Redesigning a minibinder against a bacterial peptidase

The target is a peptidase from an Actinomycetes bacterium: MTLKISAEHVEAIFAQSVAEYPDECCGVILGPEGSDFAQVLKPMVNSAHSPTFYEFDSKDLLSLYRELDDNSQEIVVVYHSHTETEAYPSRTDIAYASEPNAHYVLVSTRKEIAPEREFRSYRIIDGAVTEEPVEIIAAIGE

The starting design is a 63-residue minibinder: DRARRRARGERIFRRIRRVARAALRRVPDRAAVRAHFFGLARLVAREFLDDDGRFLYQFRDLQ

The two are predicted to dock like this:
């Protein structure tokens, strides 16, 4: 499966990751059920306030669930940032993955290992991690 | 109006319960996860359901 995501959203995720450093950032991207096209970016507060762990803020989660219900949408992407390690899900990330139909996107703000930005997408199903391709669409995020 | 608000709250509550059950199967800190999702369920009950205590009483199995 290939994640389809706009360049605008990729840049927004990186900007969020830099702005919230040294804490991990997190959020979701919404779209129609069964879609691989990430359409509505929803940054969320990391209530853990931690450089090594993330947890969606409860008020943000309630707002998200209202929006999904009101607009008949689903979570297409769950994303977060790593601050010192590669963009690969940790054991904790895998254990907490509860959206098997979502694309799990990681970015990393590490600078000592690679000059290139890391943006990776995974499926996490029953504790098994599979990396998938990302197609960056130049169109404005509709 | 009240029936529609209640139905909306029940749909959201079912999603929360589904997500909580999936998370509890794999995480090592089960008590913290239960507390987190019960707090979220209380927010839903306050906003969408008819009272803060009577409805949550029926859904205590999240604890």
């Amino acid at each position: 499966m290939t994640l389809k995501i706009s360049a605008e959203h990729v840049e927004a995720i990186f900007a969020q990751s830099v702005a919230e450093y040294p804490d991990e950032c997190c959020g979701v991207i919404l779209g129609p059920e069964g879609s691989d096209f990430a359409q509505v970016l929803k940054p969320m507060v990391n209530s853990a306030h931690s450089p090594t762990f993330y947890e969606f803020d409860s008020k943000d989660l309630l707002s998200l669930y209202r929006e999904l219900d009101d607009n008949s949408q689903e979570i297409v992407v769950v994303y977060h940032s790593h601050t010192e390690t590669e963009a690969y899900p940790s054991r904790t990330d895998i254990a907490y993955a509860s959206e098997p139909n979502a694309h799990y996107v990681l970015v990393s703000t590490r600078k000592e290992i690679a000059p290139e930005r890391e943006f990776r997408s995974y499926r996490i199903i029953d504790g098994a991690v599979t990396e998938e391709p990302v197609e960056i669409i130049a169109a404005i995020g509709e | 109006d009240r029936a529609r608000r209640r139905a909306r709250g029940e749909r959201i509550f079912r999603r929360i319960r589904r997500v909580a059950r999936a998370a509890l199967r794999r995480v090592p800190d089960r008590a913290a996860v239960r507390a987190h999702f019960f707090g979220l369920a209380r927010l839903v009950a306050r906003e969408f359901l008819d009272d803060d205590g009577r409805f949550l009483y029926q859904f205590r199995d999240l604890q």

The target site offers hydrophobic surface at L61, L62 and Y65, and again at A95 and Y96. It also carries the basic R66 and several acids, including D69, D70, E74, E99 and D126. The binder meets it with its first two helices and the loop between them.

Every structure and outcome here is a computed prediction, not a measurement. Each step makes substitutions in the best design so far, which we call the template.

Should the R8Q variant bind the target worse than the template?

Prediction: No, it should bind far better. In the binder's first helix, R8 forms salt bridges with target D69 and D70 but lies close to the positive target R66. Glutamine hydrogen-bonds to both acids, probably keeping the useful partners while removing the repulsion. Binder R18 also gains a salt bridge to target E99. R8Q is carried forward.

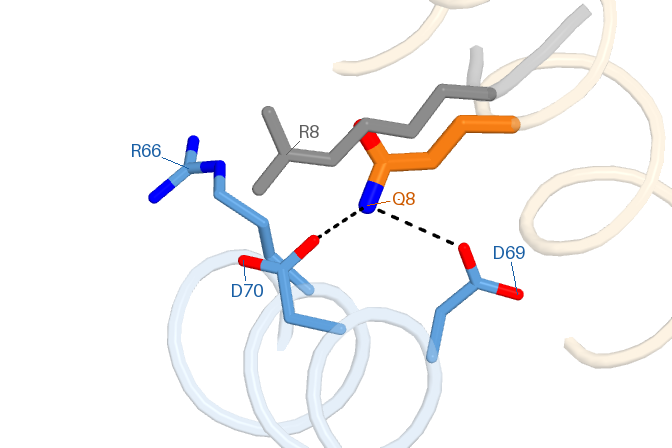
R8Q is shown with the old side chain gray, the new one orange, and target R66, D69 and D70 blue. Here and below, any dashes link polar atoms that lie close in one sampled model; the description keeps to bonds found in a majority of the models.

How do R26F and L43V affect recognition of the target?

Prediction: Recognition suffers greatly, and the template stays. At the end of the first helix, F26 still lies against target A95 but cannot form arginine's salt bridge to D126, which binder R25 picks up. In the second helix, V43 gives up leucine's packing against target S58 and K59 and only grazes L62. Either loss could be responsible.

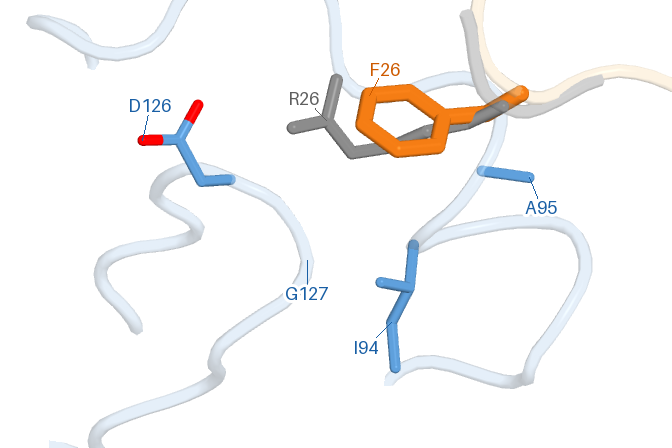
R26F is shown with target I94, A95, D126 and G127.

Where does the variant with I12L and R26L stand relative to the template?

Prediction: Far behind, so it is dropped. In the template, binder I12 rests against target Y65 and R66, and binder R26 pairs with target D126. The variant cannot be placed reliably, so altered shape at 12 and lost charge at 26 are only suspects.

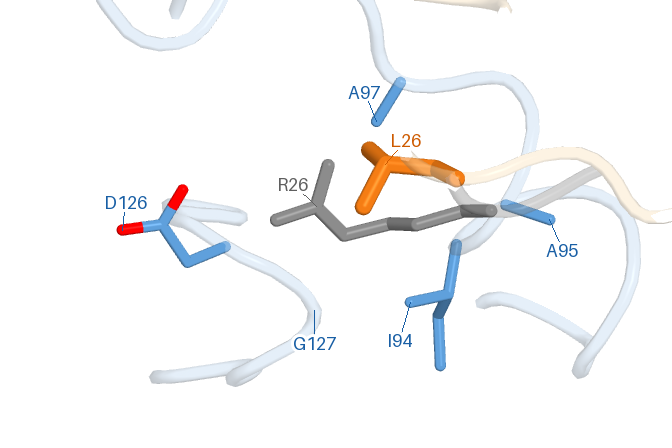
R26L is shown with target I94, A95, A97, D126 and G127.

Might A23Y be expected to bind more poorly?

Prediction: Yes, poorer binding is expected, and alanine stays. A23, in the first helix, only brushes target A95. Tyrosine reaches target Y96 and S98, but binder F48 loses its contact with target L62. Perhaps the large ring gains local packing at the expense of the fit elsewhere.

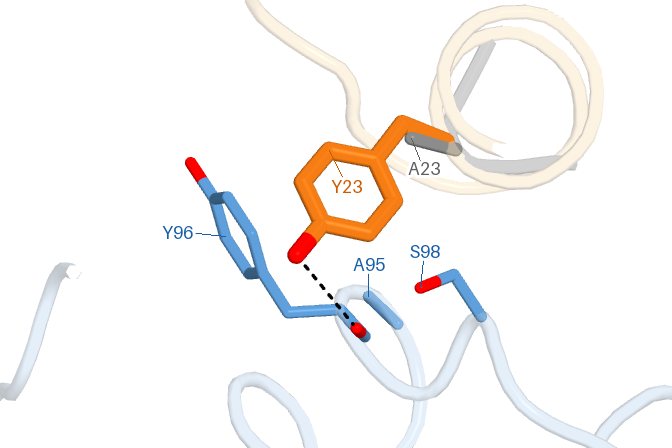
A23Y is shown with target A95, Y96 and S98.

Do Q8M and L43P make a stronger binder than the template?

Prediction: No, a far weaker one, with no dependable bound arrangement. Methionine cannot reproduce glutamine's hydrogen bonds to target D69 and D70, while proline may distort the second helix where leucine meets target S58 and K59. We cannot separate these effects, and neither substitution is kept.

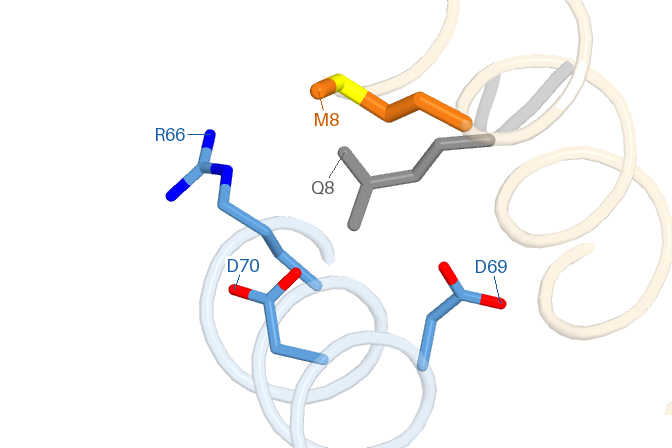
Q8M is overlaid on the template's pose, with target R66, D69 and D70.

Should I12A bind worse than the template?

Prediction: Yes, far worse, so isoleucine stays. This substitution alone leaves the binder's placement uncertain. Alanine is probably too short to replace isoleucine's packing against the ring of target Y65 and the side chain of target R66.

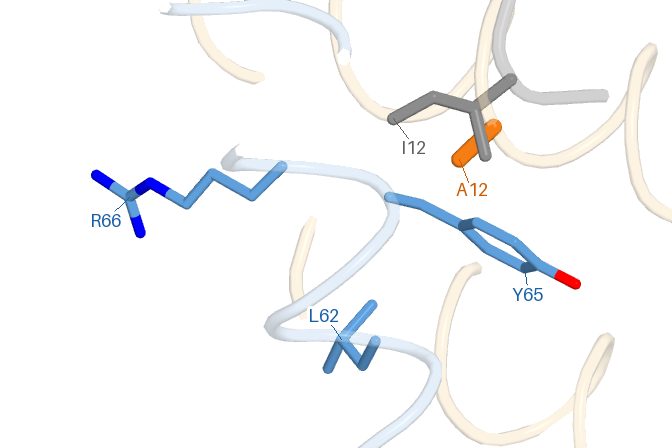
I12A is shown with target L62, Y65 and R66.

What do A23I and F48Y do to recognition?

Prediction: Recognition improves, and both enter the template. I23 reaches target Y96 and S98, as tyrosine does, but its smaller side chain may fit more easily. In the second helix, Y48 trades phenylalanine's packing against target L62 and R66 for a hydrogen bond to R66. Binder V33 regains a starting contact with target Y96, while binder R15 loses a salt bridge to target E99. The credit belongs to the pair.

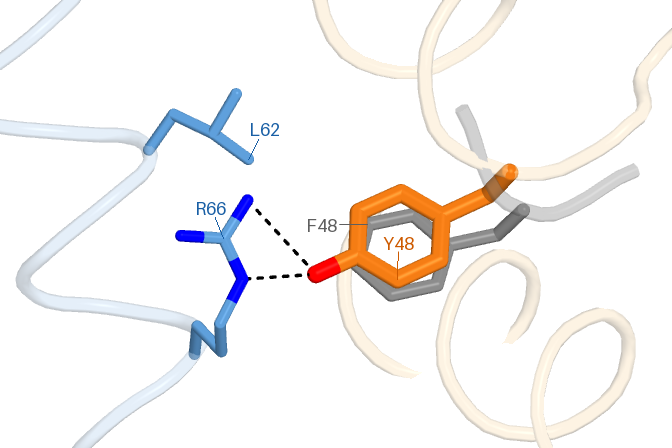
F48Y is shown with target L62 and R66.

Where do I16V and L49G place the design relative to the template?

Prediction: Ahead, and both are carried forward. In the first helix, valine lies against target Y65 just as isoleucine does. Loop position 49 has no lasting target contact with either side chain. The contacts do not explain this gain.

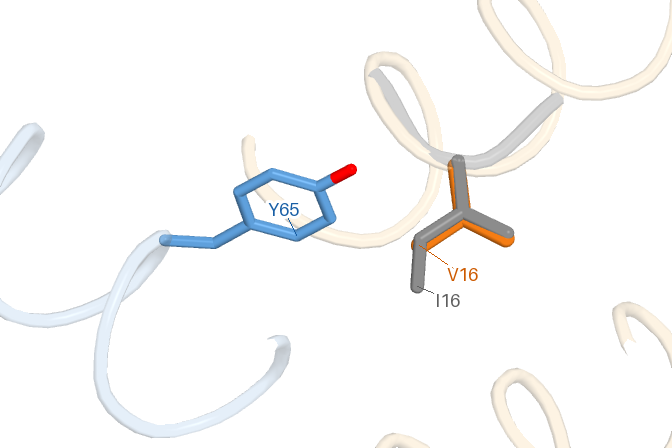
I16V is shown with target Y65.

Might A20V with P28G be expected to bind more poorly?

Prediction: No, binding should be similar, and the template stays. Position 20 in the first helix and position 28 in the following loop do not engage the target consistently, before or after. New contacts from binder R26 to target G127 and from binder H36 to the backbone of target F56 bring no clear benefit.

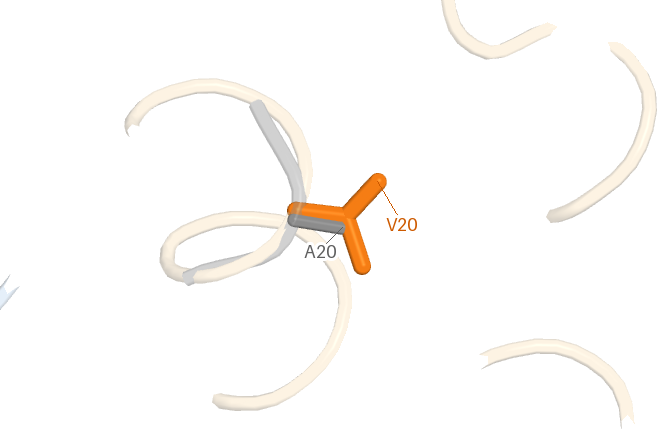
A20V is shown, with no target residue near enough to draw.

Is the variant with R11H and V19S a stronger binder?

Prediction: No, weaker, so we leave it. Both positions lie in the first helix. Histidine replaces arginine's salt bridge to target D69 with a hydrogen bond, while serine, like valine, only skims target Y65, S98 and E99. Binder H36 also loses its hold on target E55. The missing charge pair is a plausible cause, though it is not tested alone.

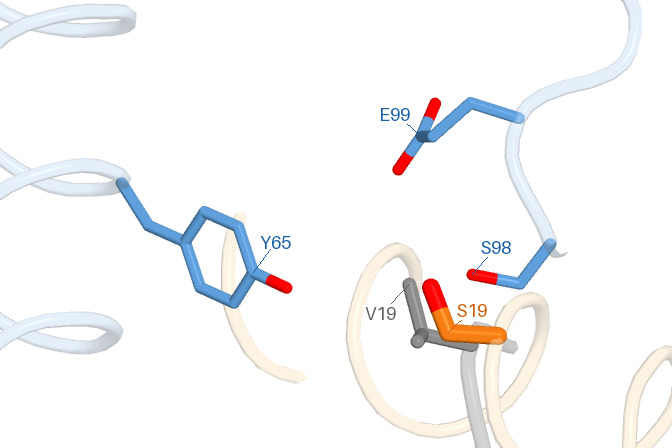
V19S is shown with target Y65, S98 and E99.

Should F59L bind worse than the template?

Prediction: No, about the same, and it is not adopted. In the binder's third helix, neither phenylalanine nor leucine keeps contact with the target, which may be why the exchange matters little.

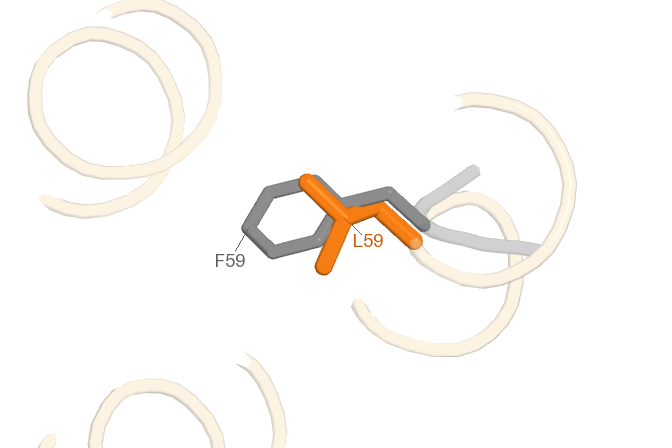
F59L is shown, with no target residue near enough to draw.

How does recognition respond to R11A, R15L, V19P and R26Q together?

Prediction: It suffers greatly, and the template stands. No trustworthy complex emerges. The substitutions remove the arginines that pair with target D69, E74 and D126, and put a proline within the first helix. Lost attraction and a disturbed helix could both contribute.

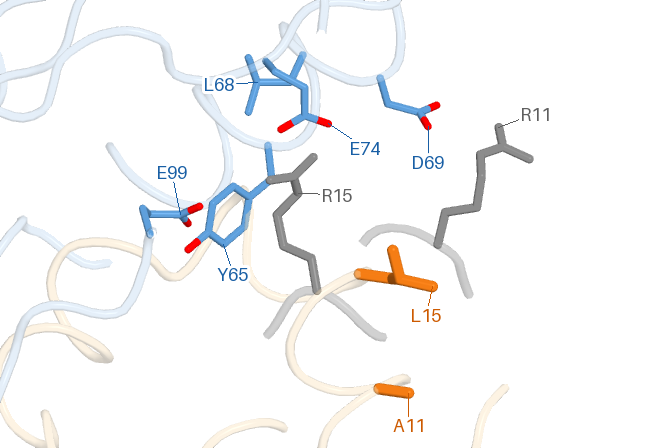
R15L and R11A are overlaid on the template's pose, with target Y65, L68, D69, E74 and E99.

Where does the variant with F13M, R34F, G39E and Q58E stand?

Prediction: Ahead of the template, and all four are kept. Only E39, in the second helix, gains a steady contact, resting against target S58 where glycine offers no side chain. Binder L40 adds packing against target Y65, and binder H36 hydrogen-bonds to the backbone of target F56, although binder Y48 loses its bond to target R66. The second helix may sit better, but no single substitution can claim the gain.

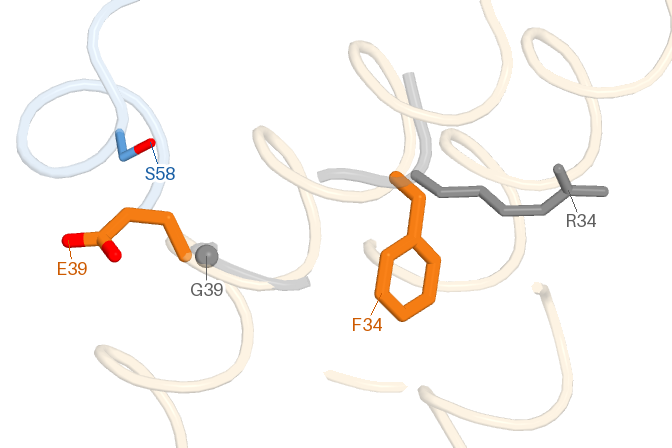
G39E and R34F are shown with target S58.

Might H36K be expected to bind more poorly?

Prediction: No, binding should be similar, so histidine stays. At this second-helix position, lysine preserves the packing against target E55 and the bond to the F56 backbone, and adds a hydrogen bond to target S58. An extra bond need not help, perhaps because ordering a flexible side chain has a cost.

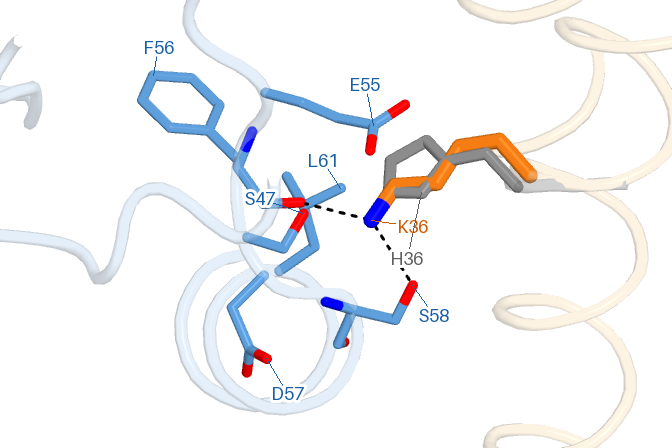
H36K is shown with target residues including E55, F56 and S58.

Do Q8E, R15F, V27G and F37L make a stronger binder?

Prediction: No, a far weaker one that cannot be reliably positioned, and none is kept. E8 would bring negative charge beside target D69 and D70, and F15 cannot form a salt bridge with target E74. G27 removes the loop side chain that covers target A95 and Y96, whereas binder F37 has only a glancing contact with target L61 to lose. Several penalties may combine.

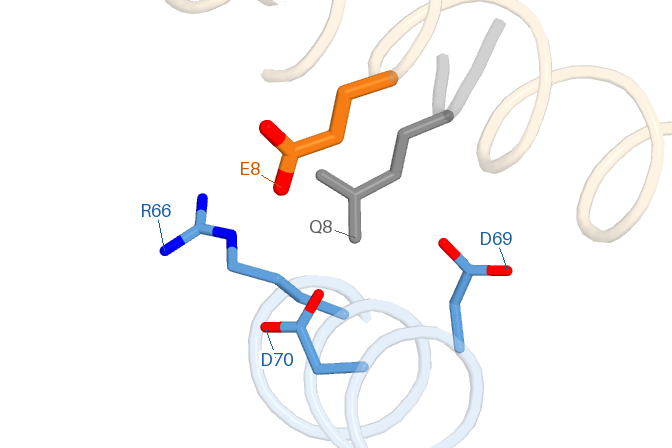
Q8E is shown with target R66, D69 and D70.

Should R15N with H36T bind worse than the template?

Prediction: Yes, worse, and the template is unchanged. N15 still meets target Y65 but loses the salt bridge to E74. T36 scarcely reaches target E55 and S58 and lacks histidine's bond to the F56 backbone. Lost charge, shorter reach or both may account for the decline.

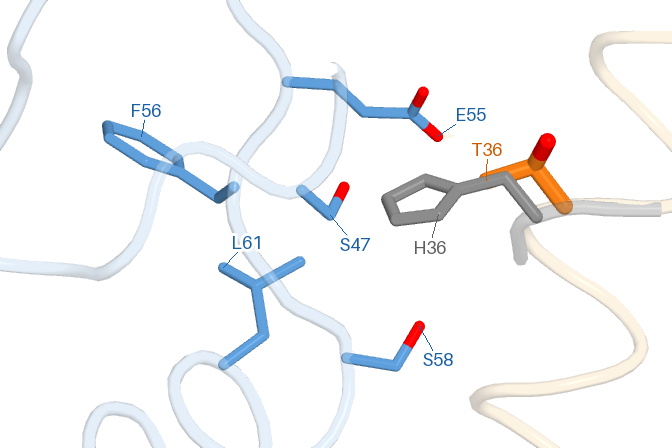
H36T is shown with target residues including E55, F56 and S58.

The best design therefore carries R8Q, F13M, I16V, A23I, R34F, G39E, F48Y, L49G and Q58E. Its interface is modelled with confidence, and it is predicted to bind far better than the start.

Its sequence is: DRARRRAQGERIMRRVRRVARAILRRVPDRAAVFAHFFELARLVAREYGDDDGRFLYEFRDLQ

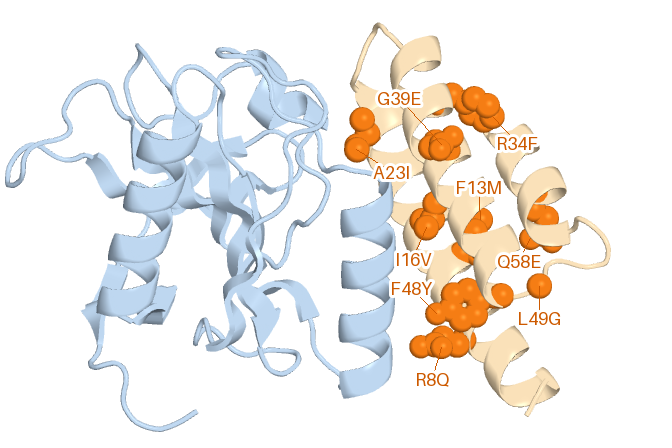
The final complex shows the target in pale blue and the binder in pale orange, with side chains that differ from the start as orange spheres.

What, then, does this target want from a binder? The predictions favor arginines at binder positions 11, 15, 18 and 26, facing target D69, E74, E99 and D126 respectively, although none is tested alone. At position 8, where target acids adjoin R66, they favor neutral, hydrogen-bonding glutamine.

They also favor hydrophobic packing: binder I12 and V16 against target Y65, binder L40 against target L61, L62 and Y65, and binder I23, V27 and V33 around target Y96. Along the second helix, histidine or lysine at 36 reaches the target backbone, binder E39 and L43 meet target S58, and binder E47 pairs with target R66.

The predictions argue against alanine at 12 and tyrosine at 23. Less directly, since the evidence comes from combined substitutions, they discourage removing the paired arginines, placing an acid at 8, or putting proline in either contacting helix.